# Nanobody edits against a DUF934 domain-containing protein

The target was a DUF934 domain-containing protein from Paracoccaceae.

Target sequence: MNENVIVRDDGFHADDWTGAMFEIDPAAEIDLDAALAAPLVRVAFAAMTDGRGFTIARRLRAAGFTGRLRALGPLVSDQYRHARKTGFDEIEIPPALAARQPEAEWLRAAARSRRDHRSLIHGLDATRK

Starting nanobody, numbered sequentially along the chain: EVQLVESGGGLVQPGGSLTLSCAASGFTIEFYAMAWYRQAPGKKRELVAGITRTGSTLYADSVKGRFTISRDNAKNSVYLQMNSLRAEDTAVYYCAASRVGSFDEDSIDYWGQGTLVTVSS

All structures and effects on binding described here were computed, not measured.

## CDR2 and the target surface around Asp33 and Phe22

The first design put tyrosine in place of Thr52, in the binder's CDR2 loop. The threonine had hydrogen-bonded to the target's Asp33 and packed against it. This design ranked worse than the starting nanobody, which remained the current lead. No reliable pose emerged, but a bulky ring probably could not reproduce the short reach of threonine's hydroxyl.

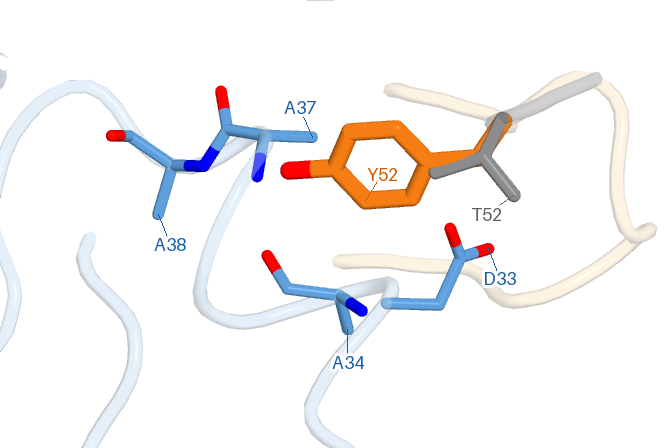
Tyrosine (orange) in place of Thr52 (gray), laid onto the earlier pose, with target Asp33, Ala34, Ala37 and Ala38 in blue. Here and below, any dashes link polar atoms that lie close in one sampled model; the discussion ignores those that don't recur across predictions.

Isoleucine in place of Thr57 altered a CDR2 residue that only grazed the target's Ala34. The design ranked about level with the current lead and was not kept. Its pose was uncertain, though the result suited a side chain with little part in the interface.

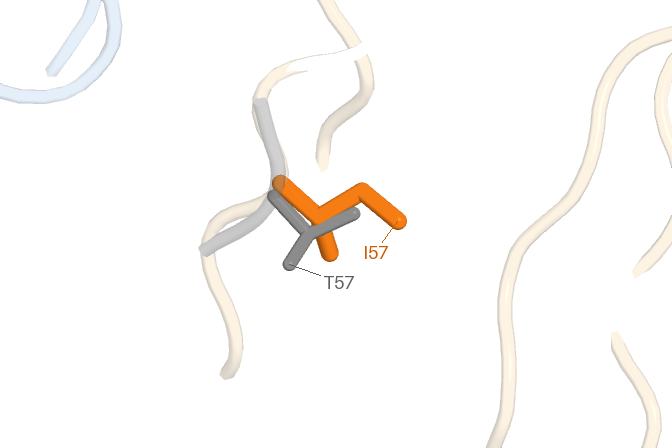
Isoleucine in place of Thr57, with no target residue near enough to draw.

Next came lysine in place of Leu58, a CDR2 residue that rested against target Ala20, Phe22 and Ala38. The design was predicted to bind more weakly. It could not be placed with confidence; a likely cost was bringing a charged group into a nonpolar patch.

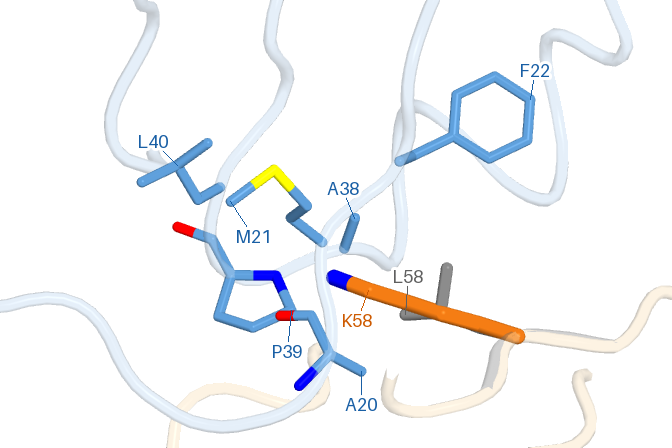
Lysine in place of Leu58, overlaid on the earlier pose near target Ala20, Phe22 and Ala38.

## CDR3 beside target Ala37

In CDR3, tryptophan went in place of Gly101, which had lightly brushed the target's Ala37. This design ranked worse, and its new contacts could not be assigned. There may have been too little room for the large ring, or the loop may have needed glycine's backbone freedom.

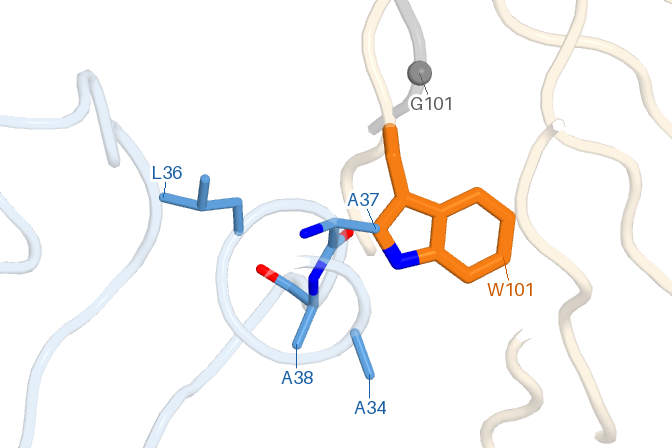
Tryptophan in place of Gly101, laid onto the earlier pose beside target Ala34, Leu36, Ala37 and Ala38.

## CDR2 positions 58, 54 and 52

Tyrosine in place of Leu58 changed the binder side chain lying on target Ala20, Phe22 and Ala38. Predicted binding was weaker, and the model gave no dependable pose. Taken with the lysine result, this suggested that the patch preferred a compact, wholly nonpolar side chain to a longer one with a polar tip.

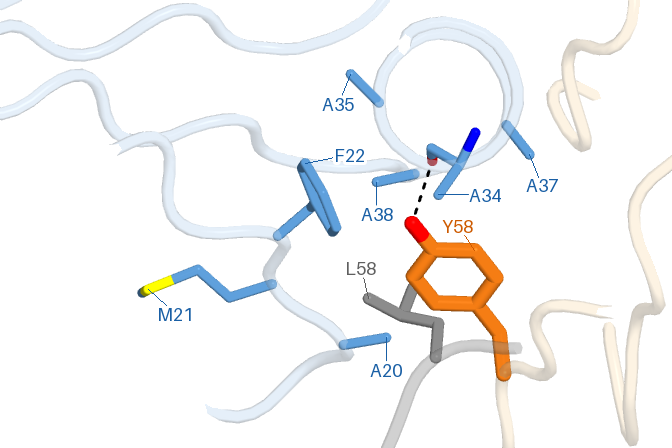
Tyrosine in place of Leu58, among target residues including Ala20, Phe22 and Ala38.

The next design carried lysine in place of Thr54, a CDR2 residue hydrogen-bonded to the target's Asp33. It was predicted to bind far more tightly and became the current lead. Lys54 packed against Asp33 without the old hydrogen bond, and the binder's Leu58 gained contact with target Met21. Attraction between the positive lysine and the acidic aspartate was a plausible reason, although no salt bridge was identified.

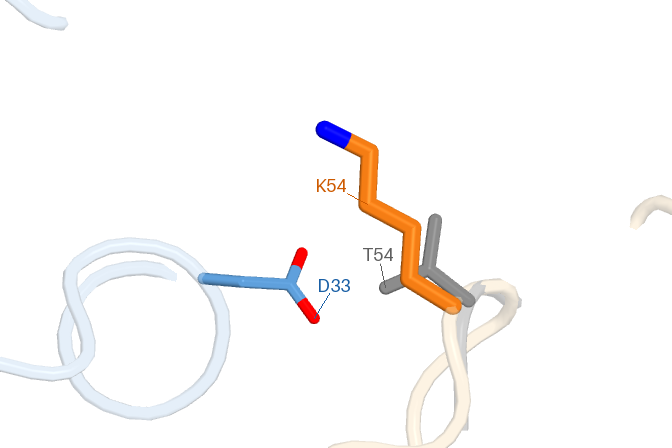
Lysine in place of Thr54, beside target Asp33.

On that lead, tyrosine in place of Lys54 exchanged the side chain lying against target Asp33 for an aromatic one. The design ranked far worse. Its binding geometry was unresolved, but losing the positive charge beside an acidic residue could have accounted for the drop.

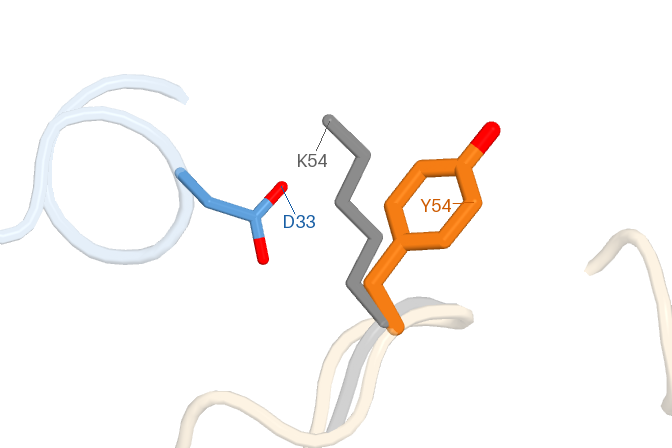
Tyrosine in place of Lys54, superimposed on the earlier pose with target Asp33.

Arginine in place of Lys54 set a different basic side chain where lysine had met target Asp33. This design ranked worse than the current lead, though the fall was smaller than with tyrosine. Arginine still packed against Asp33. Its charge probably preserved some of the benefit, but the contacts did not explain the preference for lysine.

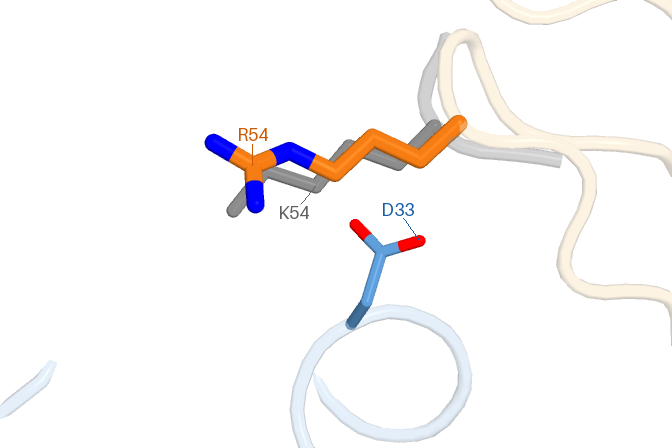
Arginine in place of Lys54, next to target Asp33.

With Lys54 retained, leucine went in place of Thr52, which both touched and hydrogen-bonded to the target's Asp33. The design was predicted to bind far more weakly and had no trustworthy pose. Leucine's larger side chain offered no hydrogen bond, so both size and chemistry may have counted against it.

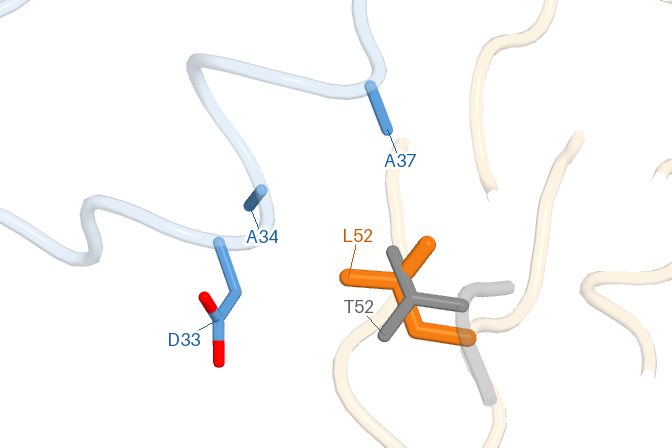
Leucine in place of Thr52, with target Asp33, Ala34 and Ala37.

## The CDR3 backbone contact

Arginine in place of Phe103 changed a CDR3 residue that leaned on the target's Ala37 and shared a backbone-to-backbone hydrogen bond with it. The design ranked far worse, and its contacts were uncertain. Arginine could in principle have made the same backbone bond, so the loss pointed to the side chain: the nonpolar ring probably helped seat the loop against the target helix.

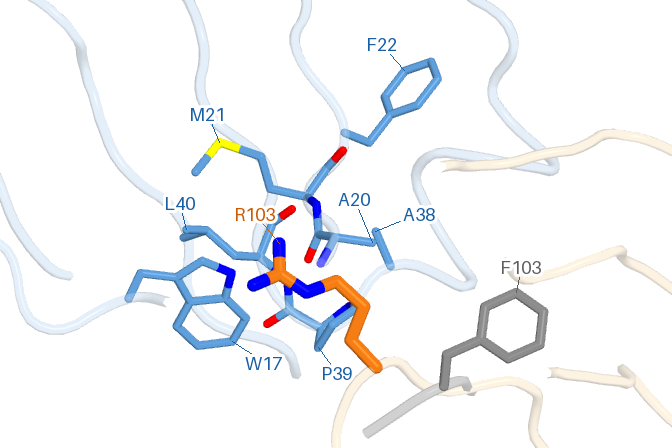
Arginine in place of Phe103, laid onto the earlier pose near target residues including Ala20, Phe22, Ala38 and Pro39.

## CDR2 positions 56, 59 and 52

Histidine went in place of Ser56 in CDR2. In the current lead, this serine hydrogen-bonded to target Asp31 and Asp33 and sat against Asp33 and Ala34. Predicted binding became far weaker, with no well-defined pose. The imidazole ring was probably too large to follow serine's hydroxyl into the space by the aspartates.

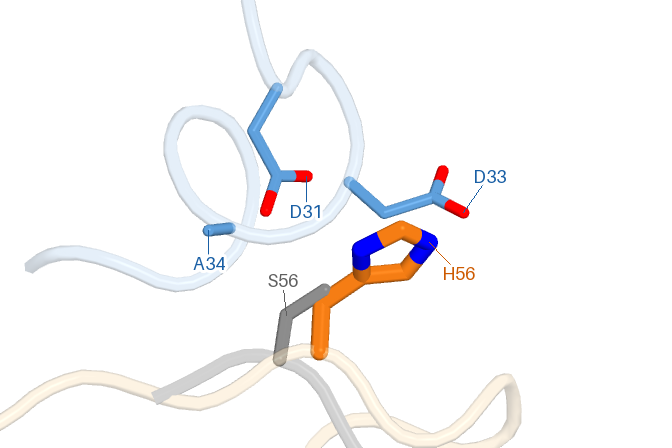
Histidine in place of Ser56, with target Asp31, Asp33 and Ala34.

At the end of CDR2, arginine in place of Tyr59 replaced a residue in only glancing contact with target Ala20 and Met21. The ranking was essentially unchanged, and the current lead stayed. Arginine just reached Ala20, suggesting that neither side chain contributed much to the interface.

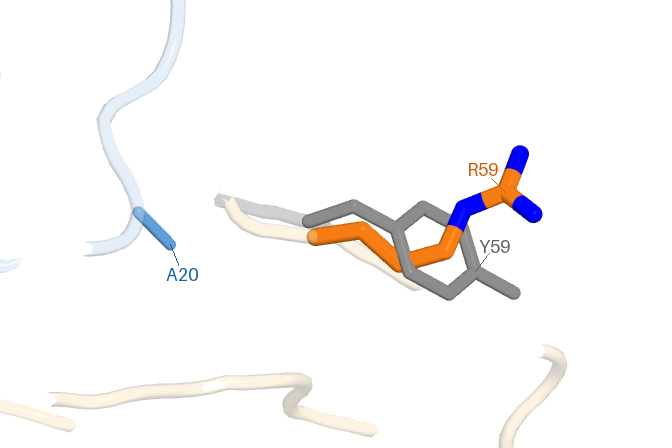
Arginine in place of Tyr59, near target Ala20.

Lysine in place of Tyr59 altered the same marginal contact with target Ala20 and Met21. This design also ranked about the same and was not carried forward. Lysine skimmed both residues, much as tyrosine had. Added positive charge thus seemed to help locally, at position 54, and not simply anywhere on the binder.

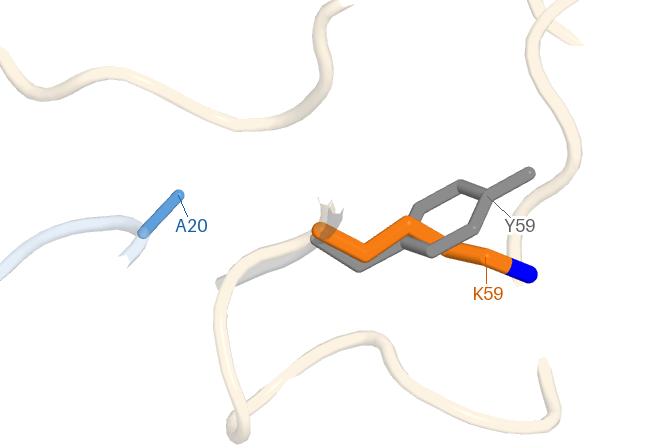
Lysine in place of Tyr59, near target Ala20.

Valine in place of Thr52 put a similarly shaped side chain where the binder's threonine had packed against target Asp33 and hydrogen-bonded to it. The design was predicted to bind far more weakly. No reliable pose was available, but the comparison was informative: valine has a methyl where threonine has a hydroxyl, so the missing hydrogen bond was the likeliest cause.

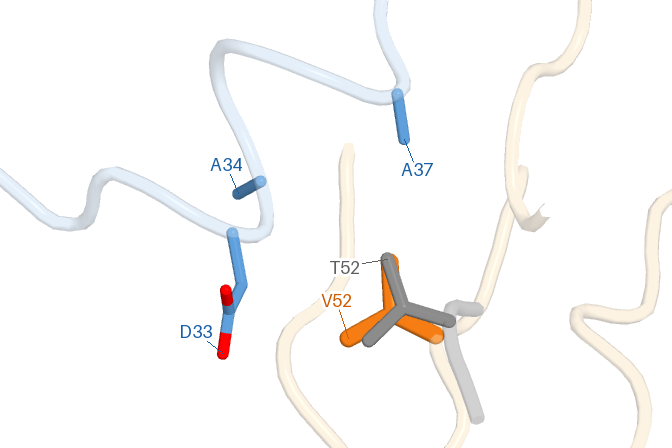
Valine in place of Thr52, with target Asp33, Ala34 and Ala37.

Asparagine in place of Thr52 offered an amide where threonine had bonded to the target's Asp33. It ranked far worse and could not be positioned with confidence. Polarity alone was evidently not enough. Together, the edits here suggested a need for a hydroxyl held close to the backbone.

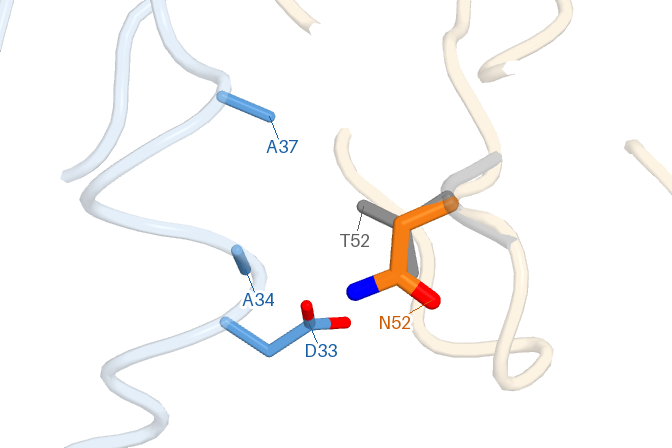
Asparagine in place of Thr52, overlaid on the earlier pose with target Asp33, Ala34 and Ala37.

## CDR3 beside target Pro39

Glycine in place of Asp104 removed an acidic CDR3 side chain from a position that scarcely met the target's Pro39. The design ranked better and became the current lead, carrying both Lys54 and Gly104. Glycine itself only brushed target Ala37 and Pro39. Elsewhere, binder Ser102 gained a hydrogen bond to the backbone of target Ala37, and the binder's framework Glu46 settled against target Gly19. Greater flexibility may have let the loop fit more closely, or shedding a negative charge may have suited this acidic target surface.

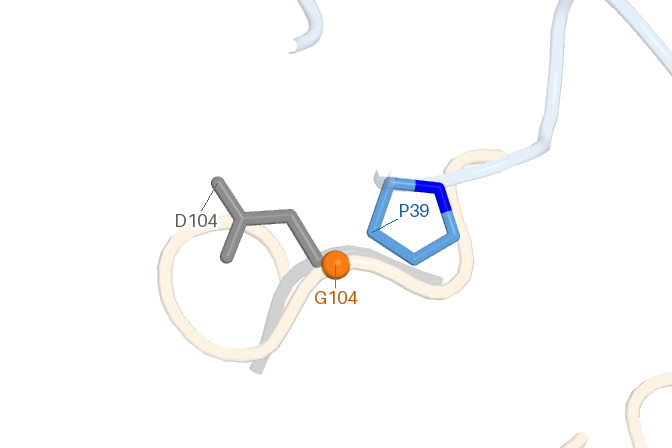
Glycine in place of Asp104, beside target Pro39.

## CDR2 and the neighbouring framework

On this lead, asparagine went in place of Lys54, the binder residue resting against target Asp33. The design ranked far worse. Asn54 formed a hydrogen bond to Asp33, but binder Glu46 and Ser102 lost theirs to the backbones of target Gly19 and Ala37, respectively. As with threonine, a neutral hydrogen-bonding group here seemed to be worth less than a long, positive side chain.

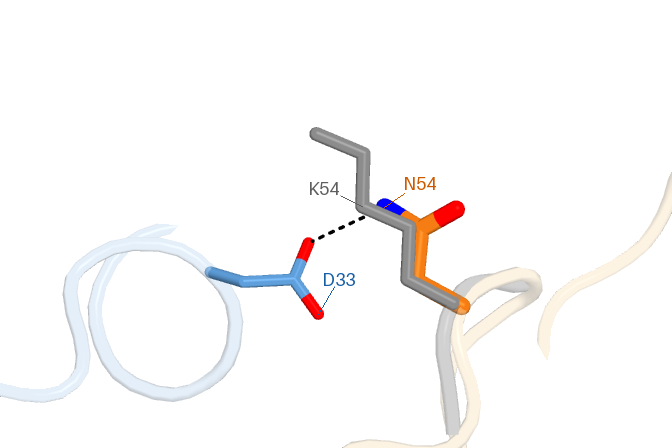
Asparagine in place of Lys54, beside target Asp33.

Proline in place of Tyr59 changed the CDR2 residue that grazed target Ala20 and Met21. The design was predicted to bind far more weakly. Proline still brushed Ala20, but binder Glu46 lost its packing and hydrogen bond with target Gly19, and binder Leu47 lost its backbone bond to target Ala20. Since arginine and lysine had been tolerated, proline's constrained backbone and missing amide hydrogen probably disturbed the adjacent framework.

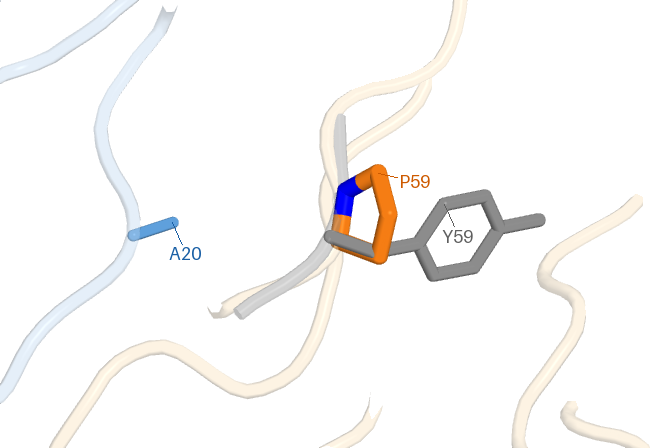
Proline in place of Tyr59, near target Ala20.

## The interface as a whole

The best design overall had lysine in place of Thr54 and glycine in place of Asp104. It ranked far better than the starting nanobody, and its interface was predicted with moderate confidence.

Final sequence: EVQLVESGGGLVQPGGSLTLSCAASGFTIEFYAMAWYRQAPGKKRELVAGITRKGSTLYADSVKGRFTISRDNAKNSVYLQMNSLRAEDTAVYYCAASRVGSFGEDSIDYWGQGTLVTVSS

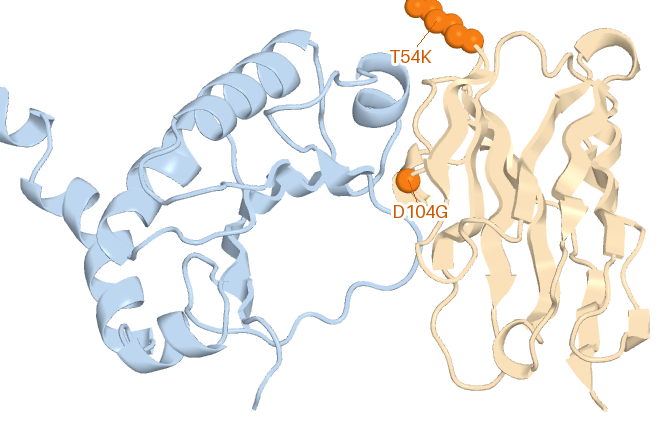
The whole final complex, with the target pale blue, the binder pale orange and the side chains that differ from the start as orange spheres.

At the target's acidic Asp31 and Asp33, the predictions favored small hydroxyl side chains on the binder, Thr52 and Ser56, alongside a positive residue at 54, with lysine ahead of arginine. On the nonpolar surface of target Ala20, Met21, Phe22 and Ala38, they favored leucine at 58. In CDR3 they favored glycine at 101 and 104 and phenylalanine at 103, with Ser102 and Phe103 bonding to the backbone of target Ala37.

The binder's framework also carried part of the modelled interface, with Glu46, Leu47 and Ala60 lying along target Thr18 to Ala20, although their side-chain preferences went untested. Binder positions 57 and 59 accepted some changes without benefit. The predictions argued against bulk at 52, 56 or 101, loss of the hydroxyl at 52, neutral residues at 54, polar-tipped side chains at 58, arginine at 103 and proline at 59.